Researcher: The target is pyocin activator protein PrtN: MSDLVKRLESQFNTALLPAETVRVNFFPHLSEDTFNRRARANDLGFPIIRTDRSQKAAMFVHVDDLASYLESRRTVAVHEHVTLSRSMSHA

The starting nanobody, numbered sequentially like the target, is: EVQLVESGGGLVQTGGSLRLSCTASGSSFFFSSAGWYRQVPGTQYELVAGIDGRSNTSYEDSVKGRFTISRDNAKNTLYLQMNSLKPEDTGMYYCAGFNVREFSRSWGQGTQVTVSS

The two are predicted to dock like this:
Amino acid sequence: MSDLVKRLESQFNTALLPAETVRVNFFPHLSEDTFNRRARANDLGFPIIRTDRSQKAAMFVHVDDLASYLESRRTVAVHEHVTLSRSMSHA
Amino acid sequence: EVQLVESGGGLVQTGGSLRLSCTASGSSFFFSSAGWYRQVPGTQYELVAGIDGRSNTSYEDSVKGRFTISRDNAKNTLYLQMNSLKPEDTGMYYCAGFNVREFSRSWGQGTQVTVSS
């Protein structure tokens, strides 16, 4: 179990997060409508677990999948941060 | 560990404006995603406005057109400009950010906003 998975489980006291919990904590820049539209379209970059196939079915994200997604985003963010920090340090 | 400090809250009349600030204490640090949240006593907190590292923003419907979230990376500061304030905007306002590079999430202590009718 990765360190990030343990931290997520400890923070939220569950391995299965409601999608809105994921949005509020990790995607605050997306509106509820936009986030849910992308979730239903499988366009967020991680699997969405549904309670049934209805339009109003509750959506969840497993912490393993969220952690994998965040780890992949870390690689991109670290690369961008190093680039920006070097530019700012020369200013 | 980075700590966040909110400021700029206070008492204001309906229709007034406030500007909230949230500064990372003691270090030059930025968040990959961040937001302003509010809580009225006895309720769950709610996301009011969010921003990512590329300045994509989102707002709760009730504040669209009145509130503006922004960030100044050089000052490691997050802002919430609140215009046309209403009594229903009254609450404790918190900033929070997540740095995916460090796998860290930080919350501020909160700043009270009170809007009189």

Modeller: All structures and binding changes here are computed predictions, not laboratory measurements.

Researcher: Binder D52 rests against target H29, and binder V100 against target L70, R73 and R74. If the starting sequence acquires D52N and V100L, which way does predicted binding move?

Modeller: Downward, most likely. No reliable pose emerges, so either the lost charge or the extra bulk could be responsible. The start remains the parent sequence.

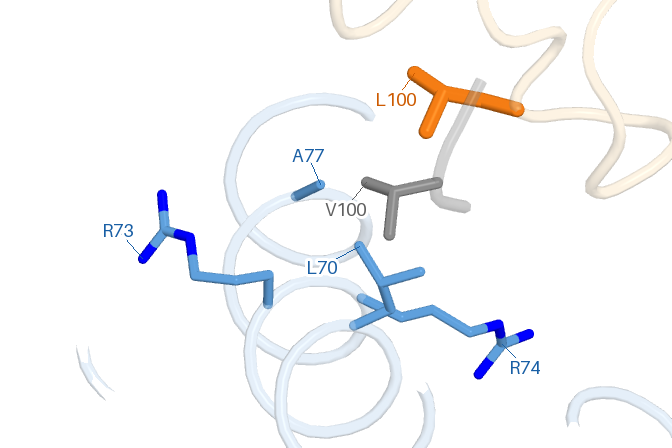
V100L on the parent pose near target L70, R73, R74 and A77, with the old side chain gray, the new orange and target residues blue. In every panel, a dashed line is a polar contact in that particular model; the text counts only contacts that most of the models share.

Researcher: In CDR3, E102 grazes target R7, F103 contacts target L4, R7, L70, E71 and R74, and R105 hydrogen-bonds to target N25. Can E102L, F103L and R105L be regarded as beneficial?

Modeller: No, they are predicted to be detrimental, and the binder's placement is uncertain. Leucine's side chain cannot hydrogen-bond as R105 does, which may contribute.

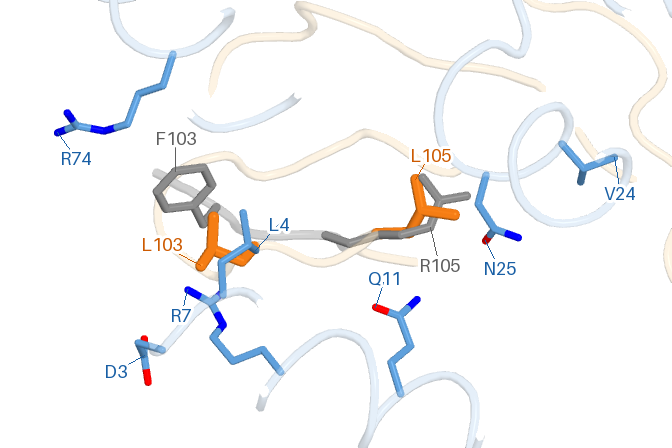
F103L and R105L on the parent pose near target L4, R7, N25 and R74.

Researcher: Binder G50 skims target P28 and H29, while binder F98 lies against target F26 and L70. Does modelled binding rise after G50V, F98Q and, at that same CDR3 contact, F103P?

Modeller: No, it falls, without a dependable pose. Glutamine may suit that hydrophobic patch poorly, and proline constrains the backbone, but neither is tested alone.

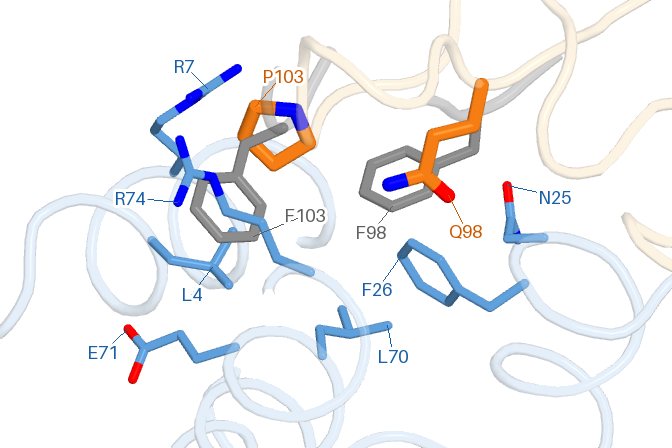
F103P and F98Q on the parent pose near target L4, R7, F26 and L70.

Researcher: Binder A34 just reaches target P28. Binder R101 contacts target V78 and H81, and its backbone hydrogen-bonds to target R74. Before I order A34M, R101K and F103L, do they hurt predicted binding?

Modeller: No, they help greatly, giving a new parent sequence. L103 keeps phenylalanine's partners, including the backbone hydrogen bond to target R7. K101 keeps its bond to R74 but leaves V78 and H81, M34 still only grazes P28, and binder V100 loses target R73. These contacts don't explain the gain, though they suggest the earlier triple-leucine design suffered from E102L or R105L.

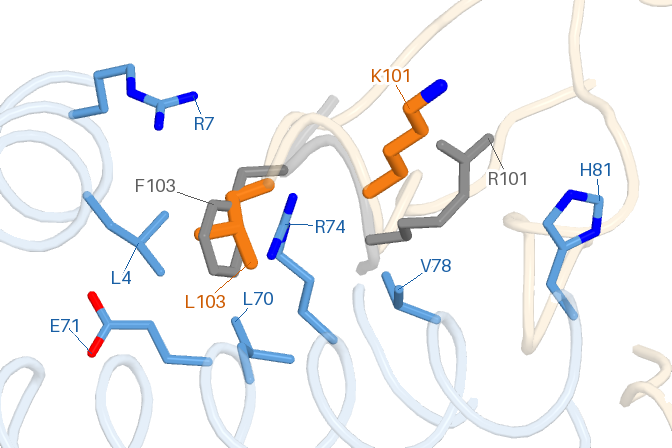
F103L and R101K beside target L4, R7, L70, E71, R74, V78 and H81.

Researcher: In CDR1, F30 now lies against target A77, V78 and H81, while I51 in CDR2 brushes target H29. How does binding shift, if at all, with F30Y and I51N?

Modeller: It shifts upward in the prediction, and both carry forward. Y30 keeps the same partners and N51 remains peripheral. Binder F29 gains target E80 and L84, and binder N56 gains target H29, although binder S58 loses its hydrogen bond to target S31. Broader CDR1 packing along the helix may explain the improvement.

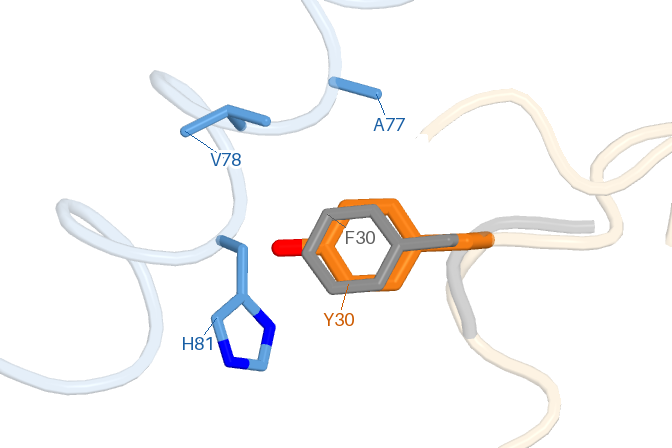
F30Y beside target A77, V78 and H81.

Researcher: Binder D52 contacts target H29, binder S58 lines target P28 to S31, and binder L103 sits among target L4, L70, E71 and R74. Do D52Y, S58G and L103F make the binder stick better?

Modeller: No, predicted binding is much worse, and the pose changes. Y52 meets target P47, F103 moves to target F27, L30 and R38, and G58 has no steady partner. Phenylalanine at 103 fits the original pose in the starting design, so I suspect the CDR2 replacements.

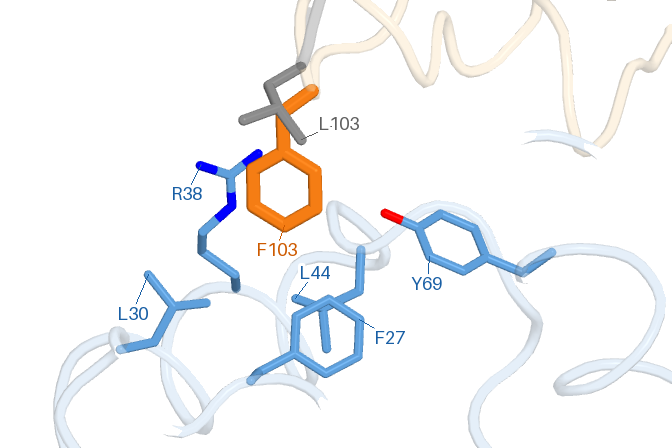
L103F, with the parent laid onto the variant's pose, near target F27, L30 and R38.

Researcher: Binder Y30 covers target A77, V78 and H81, D52 touches target H29, and R105 contacts target N25 and F26. Suppose the parent sequence acquires Y30W, D52E and R105Y: where does binding go?

Modeller: Sharply downward, most likely, with no trustworthy pose. Tryptophan and glutamate may be too large for their sites, but the cause is unresolved.

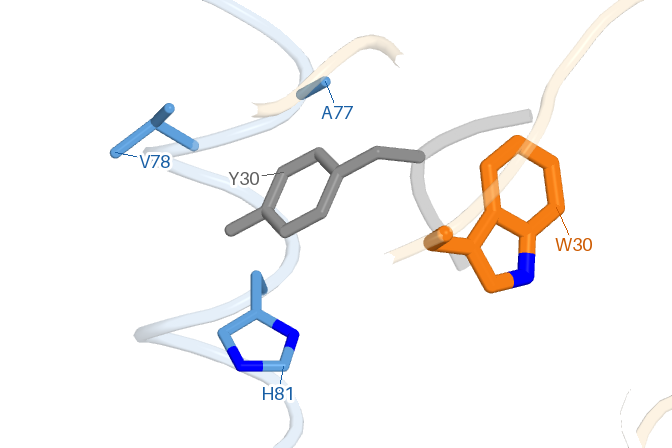
Y30W on the parent pose near target A77, V78 and H81.

Researcher: Binder S33 sits against target P28 and hydrogen-bonds to target H29, which binder D52 also touches. Would S33N and D52S benefit engagement?

Modeller: No, they are predicted to be highly detrimental. The binder relocates, with N33 hydrogen-bonding to target N42 and L44, and S52 to target D65. The original pair probably helps locate the H29 loop, and new hydrogen bonds elsewhere don't compensate.

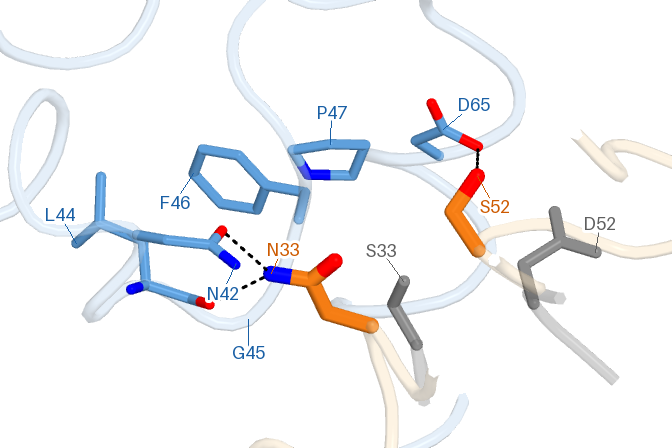
S33N and D52S, with the parent laid onto the variant's pose, near target N42, L44, P47 and D65.

Researcher: Binder N56 leans on target H29, and binder Y30 on target A77, V78 and H81. Does computed binding rise after Y30R and N56A?

Modeller: No, it falls steeply, and no pose is convincing. Arginine may be a poor substitute for a ring on this partly hydrophobic surface, though shortening N56 could also matter.

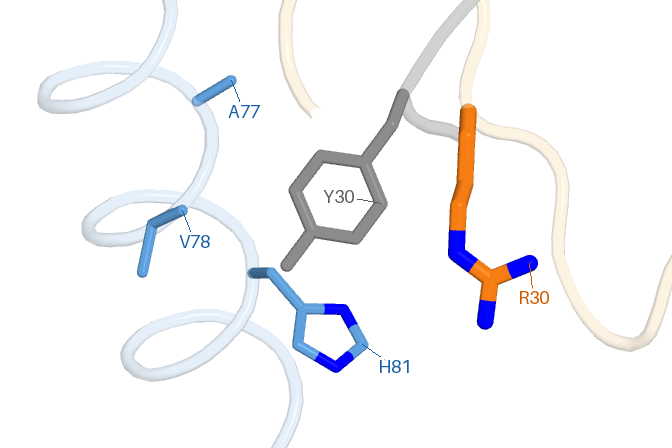
Y30R beside target A77, V78 and H81.

Researcher: Binder F29 covers target E80, H81 and L84, next to Y30 on the same helix, and binder T57 grazes target H29. Before I order F29R, Y30M and T57H, do they hurt?

Modeller: Yes, predicted binding suffers. R29 finds no steady contact despite the acidic E80, M30 keeps A77 and V78 but loses H81, and H57 stays marginal. This helix seems to favor aromatic packing.

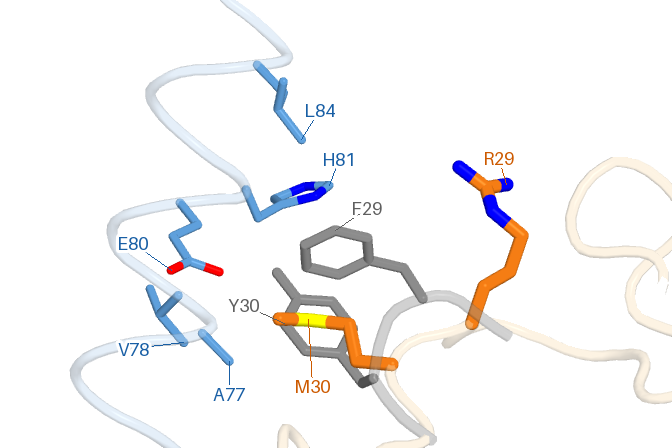
Y30M and F29R beside target A77, V78, E80, H81 and L84.

Researcher: Binder F98 and L103 both contact target L70, with F98 also on target F26, and binder S104 skims target R7. How does binding shift with F98M, L103K and S104W?

Modeller: It is expected to shift far downward, and the pose is unresolved. One plausible cost is placing lysine between hydrophobic L4 and L70 of the target, close to its positive R7 and R74.

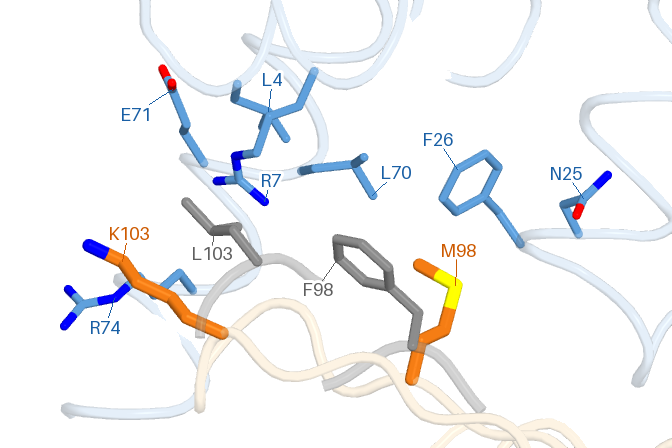
L103K and F98M on the parent pose near target L4, R7, F26, L70 and R74.

Researcher: Binder S32 has no steady partner, N51 brushes target H29, and R105 hydrogen-bonds to target N25 and touches F26. Do S32L, N51I and R105H make the binder stick better?

Modeller: Yes, predicted binding improves, and this becomes the parent sequence. L32 reaches target R73, perhaps using arginine's hydrocarbon stem. H105 keeps F26 and the bond to N25's backbone, trading the other N25 bond for one to target Q11. The restored I51 stays peripheral. Binder S58 switches its hydrogen bond from target P28 back to S31, and binder N56 leaves H29. The added contacts may help, but the credit cannot be divided.

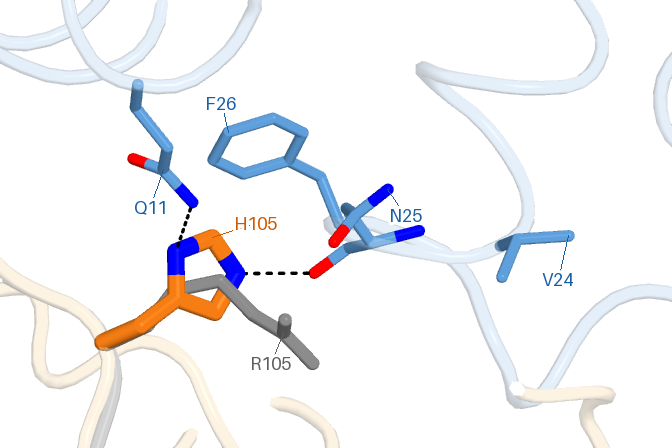
R105H beside target Q11, V24, N25 and F26.

Researcher: Binder L32 rests on target R73, G35 grazes target P28, and D52 touches target H29. If the parent sequence acquires L32K, G35D and D52S, which way does binding move?

Modeller: Far downward, most likely, with no credible pose. Lysine could repel R73, and aspartate may crowd P28. Every design replacing D52 has fared worse, though always with other changes.

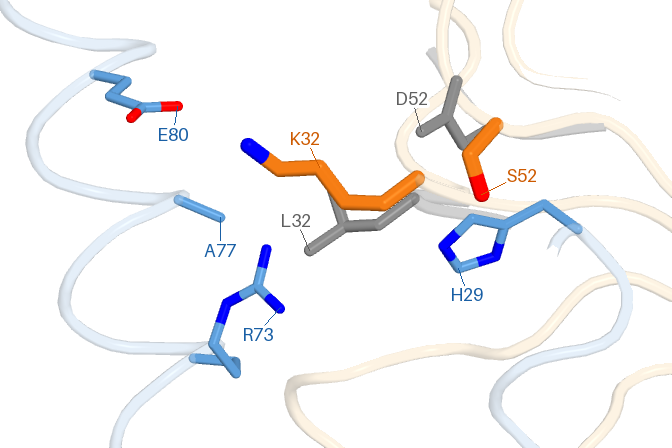
D52S and L32K on the parent pose near target H29, R73, A77 and E80.

Researcher: Binder S33 hydrogen-bonds to target H29, and both it and binder G50 lie by target P28. Can S33G and G50S be considered beneficial?

Modeller: No, the prediction is strongly detrimental, with placement uncertain. Glycine removes the hydroxyl that probably bonds to H29, while serine at 50 may take space the target loop needs.

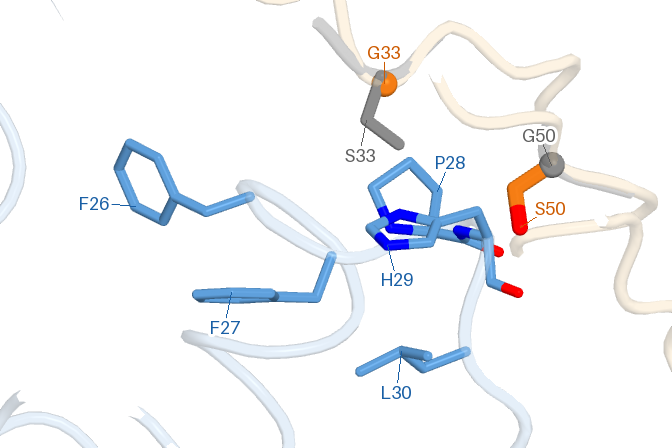
S33G and G50S on the parent pose near target P28, H29 and L30.

Researcher: Binder T57 skims target H29, while S58 contacts target H29, L30 and S31, hydrogen-bonding to the S31 backbone. Does modelled binding rise after T57Q and S58R?

Modeller: No, it falls substantially. Q57 remains marginal, and binder V100 regains target R73. R58 keeps the packing but loses the hydrogen bond and brings positive charge close to target R23, a likely penalty.

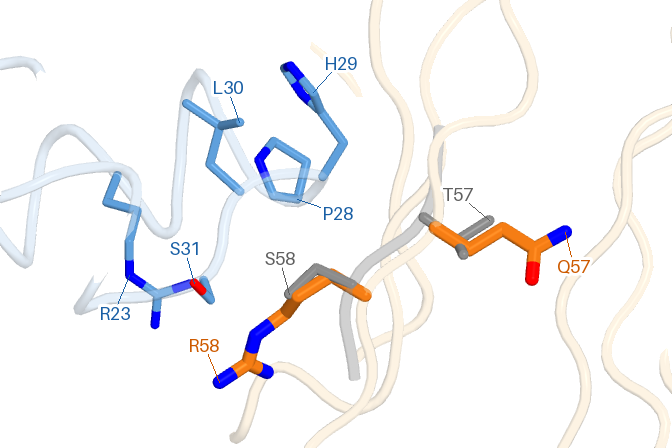
S58R and T57Q beside target R23, H29, L30 and S31.

Researcher: Binder F29 lies on target E80, H81 and L84, S58 lines the target's H29 loop, and K101's backbone bonds to target R74. Before I order F29L, S58Y and K101N, do they hurt?

Modeller: Yes, predicted binding suffers badly, and no firm pose appears. Losing the ring at 29 or crowding the loop at 58 would fit earlier designs, but neither is isolated.

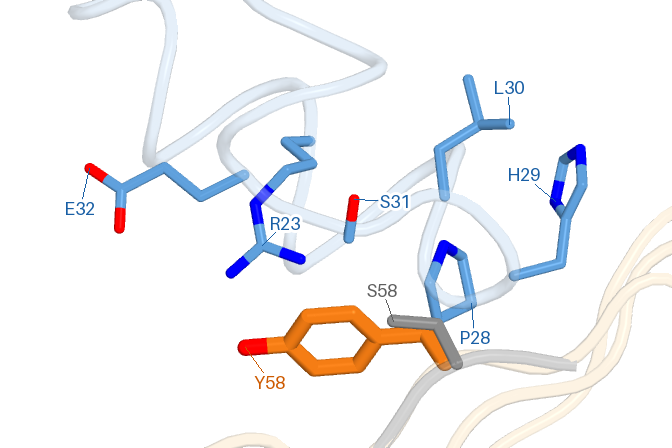
S58Y on the parent pose near target R23, H29, L30 and S31.

Researcher: Which design is best overall?

Modeller: The one carrying F30Y, S32L, A34M, R101K, F103L and R105H has a confidently modelled interface and far better predicted binding than the start: EVQLVESGGGLVQTGGSLRLSCTASGSSFYFLSMGWYRQVPGTQYELVAGIDGRSNTSYEDSVKGRFTISRDNAKNTLYLQMNSLKPEDTGMYYCAGFNVKELSHSWGQGTQVTVSS

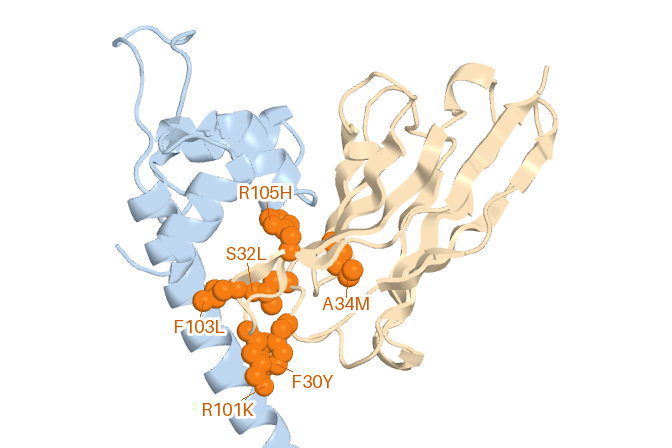
The final complex, with the target pale blue, the binder pale orange and side chains differing from the start as orange spheres.

Researcher: What does this target want from a binder?

Modeller: Since replacements come in groups, individual preferences are inferences. The predictions favor aromatics at binder 29 and 30 along the target helix from A77 to L84, and leucine at 32 against target R73. In CDR3, they favor hydrophobic F98, V100 and L103 around target F26, L4, L70 and R74, with backbone hydrogen bonds from binder 101 and 103 to target R74 and R7. Position 105 suits a hydrogen-bonding side chain, with histidine reaching target Q11 and N25.

Around the target's P28 to S31 loop, they favor keeping the binder's compact S33, G35, G50, D52 and S58, while framework Y37 and L47 hold target V24. They disfavor bulk against that loop, loss of the CDR1 rings, and positive charge at binder 32, 58 or 103, where target arginines lie close.